# Fitting a nanobody to a bacterial MerR family regulator

A protein surface that mixes small hydrophobic groups with charges poses a double problem: a binder must cover the nonpolar patches without stranding the charged groups beside them. The target here, a bacterial MerR family transcriptional regulator, offered such a surface across its helices and N-terminal loop.

Target sequence: MTRELTIQQVAEATGLSVHALRYYEKVGLLAPIQRAANGHRRYSVEDVAWLEFLVRLRTTGMSIQQVLAFANLVRENPHDVRERRLLLEAHRDKVKQNLEELAHHLQVIELKIEHYQELEAKGESDRNCIFWNDYLKQALESEA

Starting nanobody: EVQLVESGGGLVQAGGSLRLSCVASGIILNSILLAWYRQPPGNERDWVATILGRLTLYADSVKGRFTVSRDNAKNTLYLQMNSLEPEDTATYYCWDNLLNIWGQGTLVTVSS

Predicted starting complex, target first:
């Protein structure tokens, strides 16, 4: 595979900004990036593959410090993957918890949508609205 | 279970065309890095083409003849192979880098 990807091509592929890519190199999330004769960074496909995984960890809620801890485990212990697995298992559990919470938030939004659909169907307007707190309490209690 | 399944292989005469498909099941195929490899009979697996986000990369031996693409609505990676040559004869595999999984392969035979 080619090693001749520009920073702009990598940014496009990964969805990271050029500034984020430079920051990732600076803090050690990437190995030092080779440079062309003109001084421009030259990324490999392997760099993008690694970045894709890091982006997934970030998108699912890992802080930069947590992602760096994972990267250090990979670099320092290339033959022992146990600590990497344990770190990812803990992260998986956090992600599962966040998904459950988001599903509950979605349920509230769905109830609100249903309320407005009922008002539209009945021709009722803001003049006939029940206070938000009272309506929401009734709907959630009937769901329990 | 997460699987990649290739299809579209077969016997074709030199100069002909085939379109290979790689369908993912059990997961959405939205990885940034997806690739096609091929294994000629009695040889090692060789890189053919890569989708890298919106970019496409090709081995020199197939550049201009093969086109890799994806259809997110169908959860499918494609390889359009034109102007086929006998040396393109191989089992073709798709690969998802993020998941580190391969398909089972689909055989392409190009007769002279």

Structures and binding outcomes all came from computation, and none was measured. Numbering runs sequentially along each chain, without an antibody scheme.

At the start, the binder's CDR1 lay against the target's helices around Ala13, Val45 and Glu52. CDR2 reached the target's N-terminal region, and CDR3 met the target's helix from Ala49 to Arg56. Each trial made one or more swaps in the template, the best binder up to that point.

## Trial 1: Ser31→Gly/Leu33→Pro/Leu52→Phe

With these swaps, the binder was predicted to grip the target more loosely than the template did. No reliable pose emerged. Leu33 had covered the target's Val45 and Ala49 and made a backbone hydrogen bond to its Glu52, while Leu52 had touched target Leu5 and Val48. Proline lacks a backbone NH and glycine loosens loops, but no single swap could be blamed.

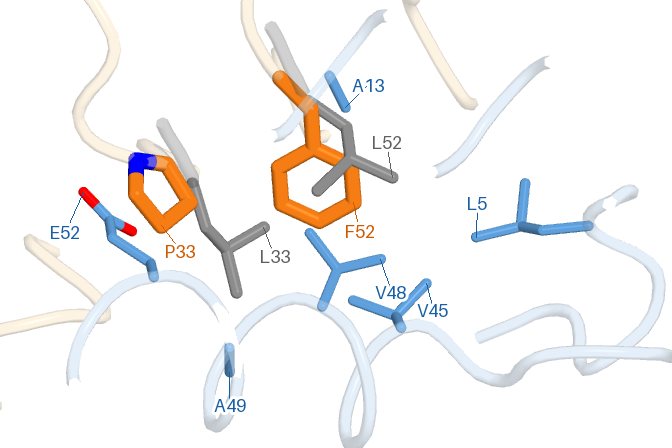
Leu52→Phe and Leu33→Pro overlaid on the earlier pose near target Leu5, Val45, Val48 and Glu52, with old side chains gray, new ones orange and target residues blue. Here and below, any dashes link polar atoms that lie close in one sampled model; the text follows the consensus of the predictions, so the two can differ.

## Trial 2: Leu98→Ile

When this CDR3 swap was introduced, the modelled complex was about as tight as before. Both isomers rested against the target's Glu52, Phe53 and Arg56, suggesting that either branching pattern suited this spot. The template kept Leu98.

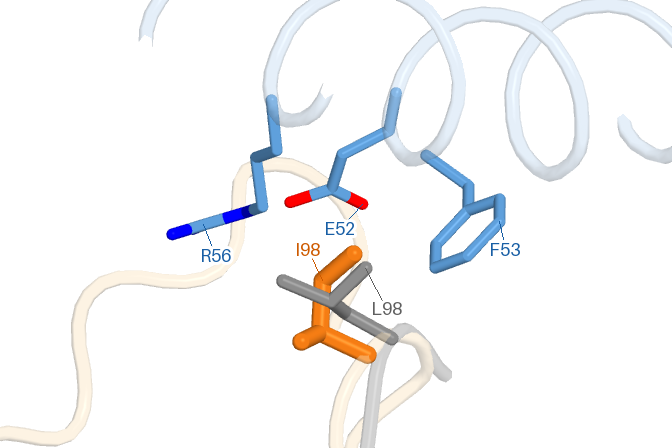
Leu98→Ile beside target Glu52, Phe53 and Arg56.

## Trial 3: Asn30→Asp/Arg54→His

Assessment of this pair predicted better binding, and it became the template. Asp30 kept the backbone hydrogen bond to the target's Arg56 and replaced asparagine's other hydrogen bond with a salt bridge. His54 still touched the target's Glu12 but gave up arginine's salt bridge. The new charge pair was a plausible source of the gain, although neither swap was tried alone.

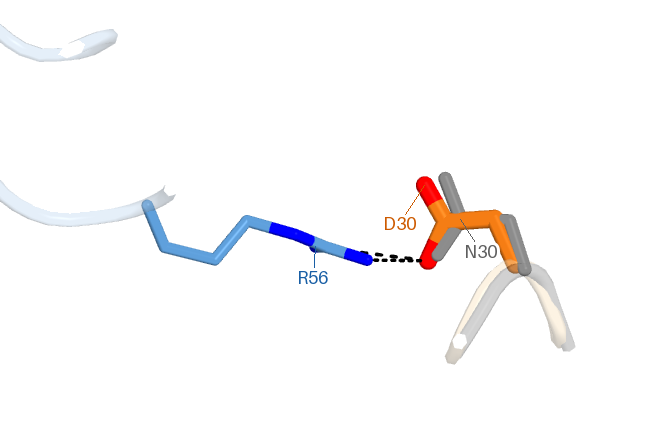
Asn30→Asp beside target Arg56.

## Trial 4: Leu57→Trp

Computationally, the binder carrying Trp57 bound favorably compared with the template, and replaced it. In CDR2, leucine had touched only the target's Arg3. Tryptophan added contact with target Val45 and a hydrogen bond to the backbone of target Met1, which the binder's Trp95 now also touched. The broad indole probably helped by bridging loop and helix.

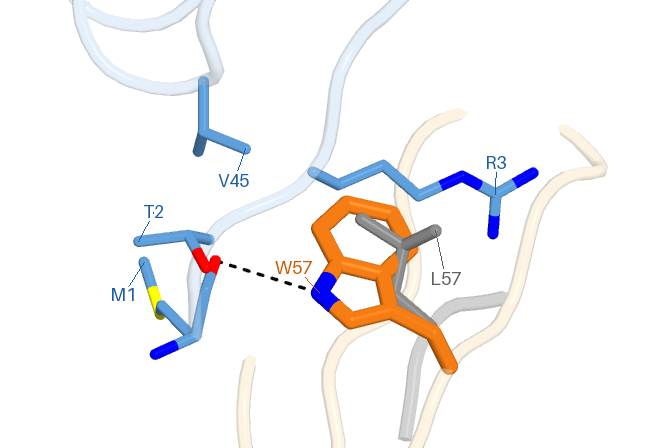
Leu57→Trp among target Met1, Thr2, Arg3 and Val45.

## Trial 5: Thr50→Asp/Asn97→His

Introducing these swaps left predicted affinity essentially unchanged, so the template stood. In CDR2, Thr50 had only grazed the target's Met1, whereas Asp50 formed a salt bridge with its Arg3. In CDR3, His97 stayed on target Ala49 but lost asparagine's hydrogen bond to target Glu52. The binder's Trp57 also lost its bond to target Met1, so gains and losses may have cancelled.

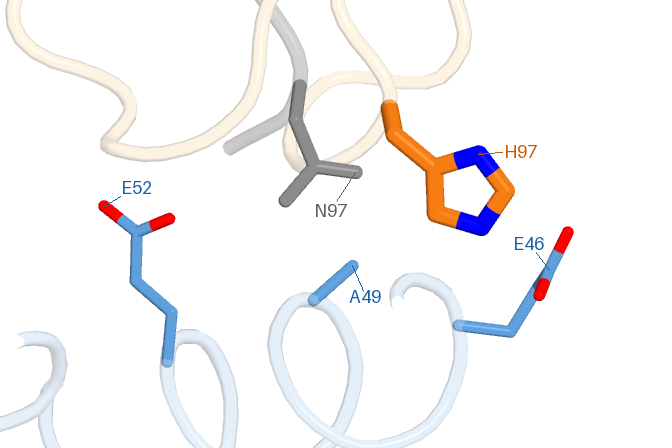
Asn97→His near target Glu46, Ala49 and Glu52.

## Trial 6: Ile32→Leu/Leu33→Val

With these CDR1 swaps, the binder was expected to hold the target more loosely, and they were dropped. Leu32 kept isoleucine's contacts with target Ala13, Thr14 and Glu52, and Val33 still covered target Val45 and Ala49. Those contacts did not explain the decline. Elsewhere, the binder lost its hold on target Met1, but that had also happened in trial 5 without a net cost.

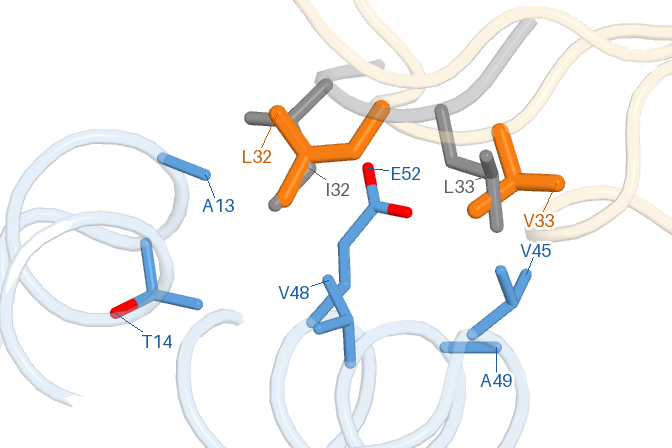
Ile32→Leu and Leu33→Val near target Ala13, Thr14, Val45, Ala49 and Glu52.

## Trial 7: Leu52→Arg/Leu98→Pro

When this pair was introduced, the predicted complex was far weaker, with no dependable pose. The binder's Leu52 had sat among the target's Leu5, Ala13 and Val48, a nonpolar setting unlikely to welcome a charge. Proline at 98 would have shortened the side chain facing target Phe53 and constrained CDR3. Either swap could have been responsible, and neither was kept.

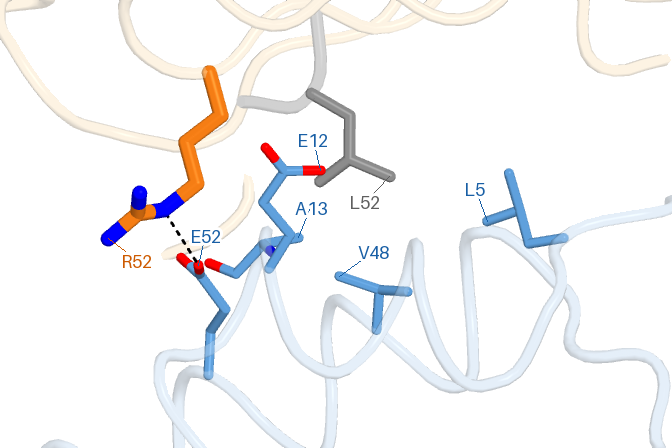
Leu52→Arg near target Leu5, Glu12, Ala13, Val48 and Glu52.

## Trial 8: Ile32→His/Leu55→Gln

Modelling these swaps suggested much poorer binding, and the template stayed. His32 lost isoleucine's packing on target Ala13 and Thr14 and its backbone bond to target Glu52. Gln55 kept leucine's contact with target Gln9 and gained a hydrogen bond to target Glu12, but the binder shifted and Asp30's salt bridge broke. The new polar contact apparently could not repay the losses around CDR1.

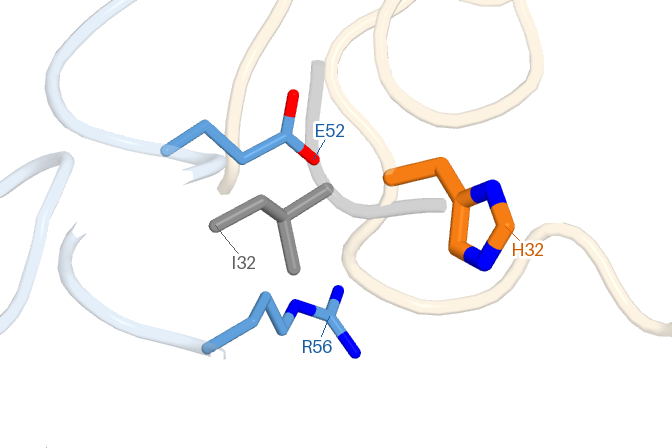
Ile32→His near target Glu52 and Arg56, with the old binder overlaid on the new pose.

## Trial 9: Thr50→Gly/Asn97→Ser/Leu98→His

Computationally, this variant bound very unfavorably compared with the template and was discarded. It had no trustworthy pose to inspect. Thr50 had contributed little contact, but Asn97 and Leu98 had together covered the target's helix from Ala49 to Arg56. Disturbing that CDR3 pair was a plausible cause.

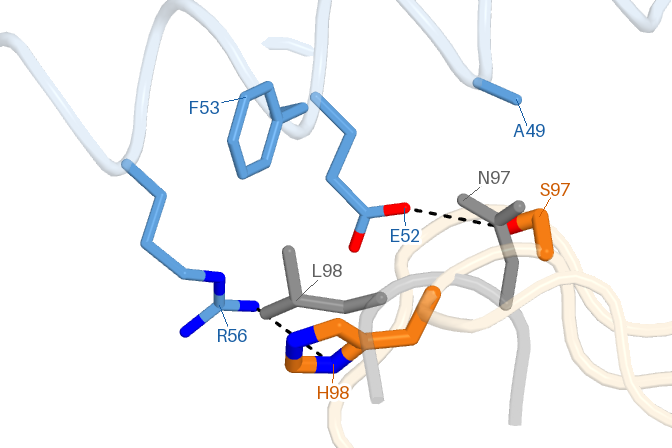
Leu98→His and Asn97→Ser near target Ala49, Glu52, Phe53 and Arg56.

## Trial 10: Leu98→Ala

Introducing alanine sharply decreased predicted affinity, so Leu98 remained. The methyl group reached the target's Glu52 but neither its Phe53 nor its Arg56, and new hydrogen bonds from the binder's Leu33 and Asn97 did not compensate. This lone swap isolated the position's importance. Read alongside trial 2, it suggested a need for enough aliphatic bulk to span all three target residues.

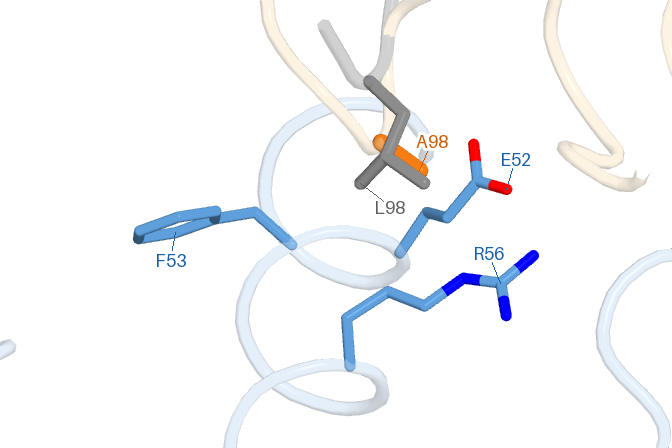
Leu98→Ala beside target Glu52, Phe53 and Arg56.

## Trial 11: Asp30→Ile/Leu55→Ala/Leu98→Tyr

With these swaps, the binder was predicted to grip far more loosely, and the template was retained. No credible pose was found. Ile30 removed the charge paired with target Arg56, Ala55 trimmed the side chain on target Gln9, and Tyr98 put a large ring where leucine had met target Phe53. Their effects could not be separated.

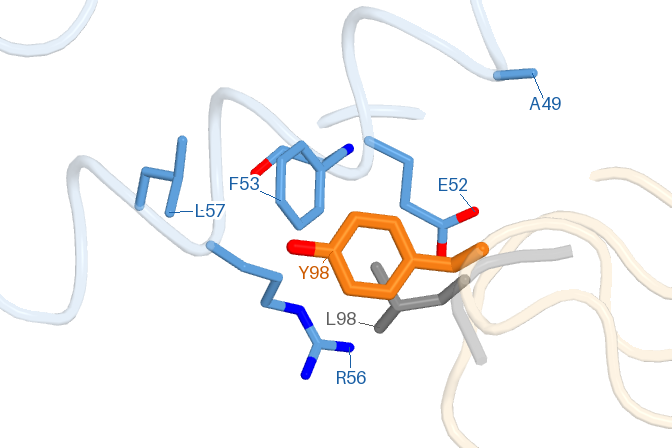
Leu98→Tyr overlaid on the earlier pose near target Glu52, Phe53 and Arg56.

## Trial 12: Leu33→Val/Thr50→Asp/Asn97→His

When these swaps were introduced, the modelled complex was tighter, and the variant became the template. Asp50 again paired with target Arg3, while His97 only brushed the target. Val33 kept target Val45 and exchanged Ala49 for Val48, which the binder's Ile32 now also reached.

Only Val33 distinguished this design from trial 5, so it earned the credit in this setting, perhaps by letting CDR1 settle closer. Its presence in the weaker trial 6 suggested that its value depended on the accompanying swaps.

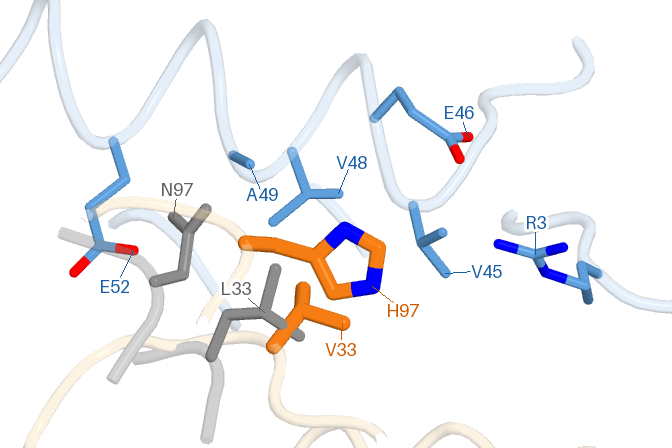
Leu33→Val and Asn97→His near target Val45, Glu46, Val48 and Ala49.

## Trial 13: Ile32→Leu/Trp57→Leu

Assessment of this pair predicted roughly unchanged binding, leaving the template in place. Leu32 reproduced isoleucine's contacts. Leu57 kept target Leu5 but lost tryptophan's packing on target Arg3 and Val45 and its backbone bond to target Thr2. A new hydrogen bond from the binder's Tyr37 to target Arg3 may have offset this, so tryptophan seemed dispensable in this combination.

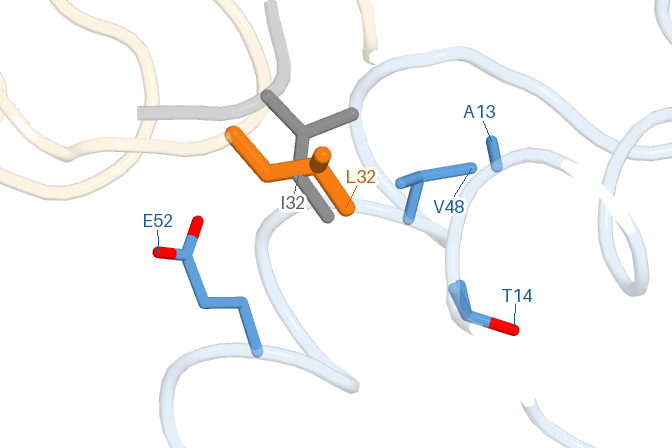
Ile32→Leu among target Ala13, Thr14, Val48 and Glu52.

## Trial 14: Ile32→Arg

Computationally, the Arg32 binder fared far worse than the template, found no convincing pose and was set aside. Isoleucine had nestled among the target's Ala13, Thr14, Val48 and Glu52. Despite that nearby glutamate, a long charged side chain apparently could not replace compact nonpolar packing, in keeping with histidine's showing in trial 8.

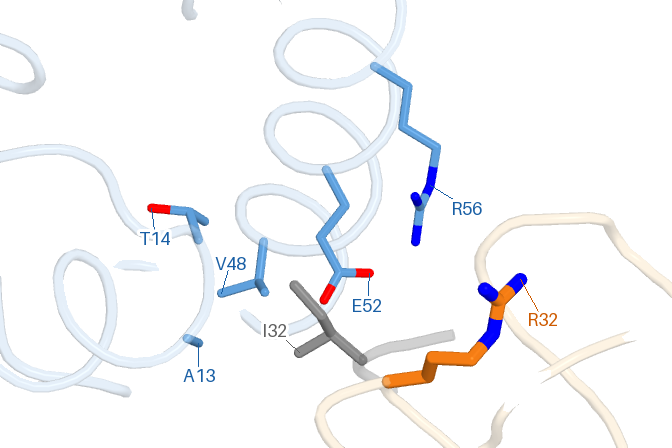
Ile32→Arg near target Ala13, Thr14, Val48, Glu52 and Arg56.

## Trial 15: Val33→Leu/Leu55→Asn/Leu98→Tyr

Introducing these swaps greatly decreased predicted affinity, and none was kept. Asn55 gained a hydrogen bond to target Gln9, and Tyr98 touched the same target residues as leucine had. However, the binder shifted, position 33 lost target Val48, and framework Trp47 left target Arg3. Tyrosine's bulk may have displaced the binder, though it was never tested alone.

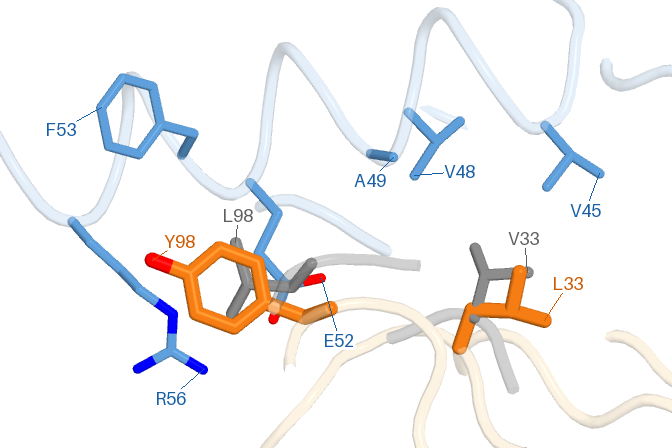
Leu98→Tyr and Val33→Leu near target Val45, Val48, Glu52, Phe53 and Arg56.

## Trial 16: Asp30→Asn/Asp50→Thr/Trp57→Leu

With these three reversions, the binder was expected to grip much more loosely, so the template held. Asn30 offered target Arg56 only hydrogen bonds, Thr50 made no lasting contact, and Leu57 touched only target Arg3. Because Leu57 had been tolerated in trial 13, the loss of both salt bridges was the likelier cause.

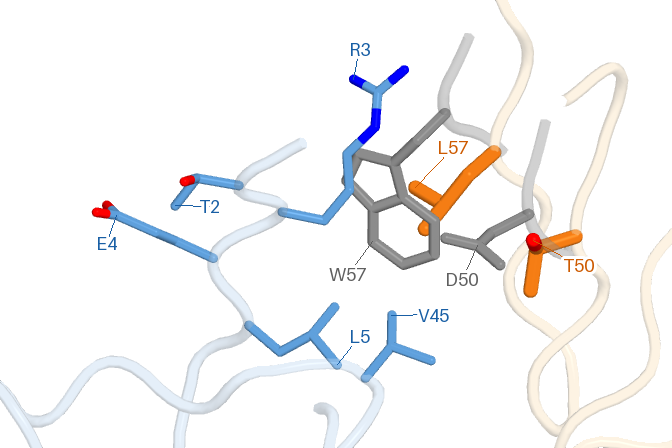
Trp57→Leu and Asp50→Thr near target Thr2, Arg3, Leu5 and Val45.

## The resulting design

The best design came from trial 12 and carried Asn30→Asp/Leu33→Val/Thr50→Asp/Arg54→His/Leu57→Trp/Asn97→His. It was predicted to bind far better than the starting nanobody, although its modelled interface was only moderately certain.

Final sequence: EVQLVESGGGLVQAGGSLRLSCVASGIILDSIVLAWYRQPPGNERDWVADILGHLTWYADSVKGRFTVSRDNAKNTLYLQMNSLEPEDTATYYCWDHLLNIWGQGTLVTVSS

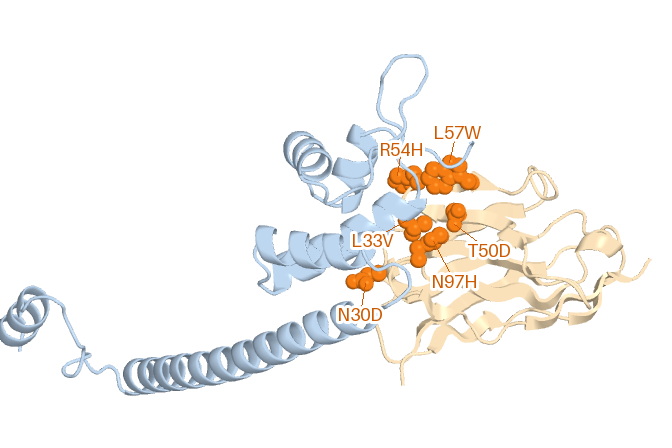
The whole final complex, with the target pale blue, the binder pale orange and side chains that differ from the start as orange spheres.

## What this target wants from a binder

The predictions favored an aliphatic center flanked by acidic side chains. At the center, binder position 32 suited isoleucine or, in one combination, leucine against target Ala13, Thr14 and Val48. Position 98 suited either isomer against target Glu52, Phe53 and Arg56. The binder's Leu52 covered target Leu5 and Val48, and Val33 helped when accompanied by Asp50 and His97.

On the flanks, the models favored aspartates at binder positions 30 and 50, facing target Arg56 and Arg3, though neither was tested alone. Tryptophan at 57 helped on the target's N-terminal loop but later appeared replaceable.

The clearest things to avoid were arginine at 32 and alanine at 98. Histidine at 32, arginine or phenylalanine at 52, proline at 33, and proline, histidine or tyrosine at 98 appeared only in combinations predicted to bind worse, so they remained suspect without being individually implicated.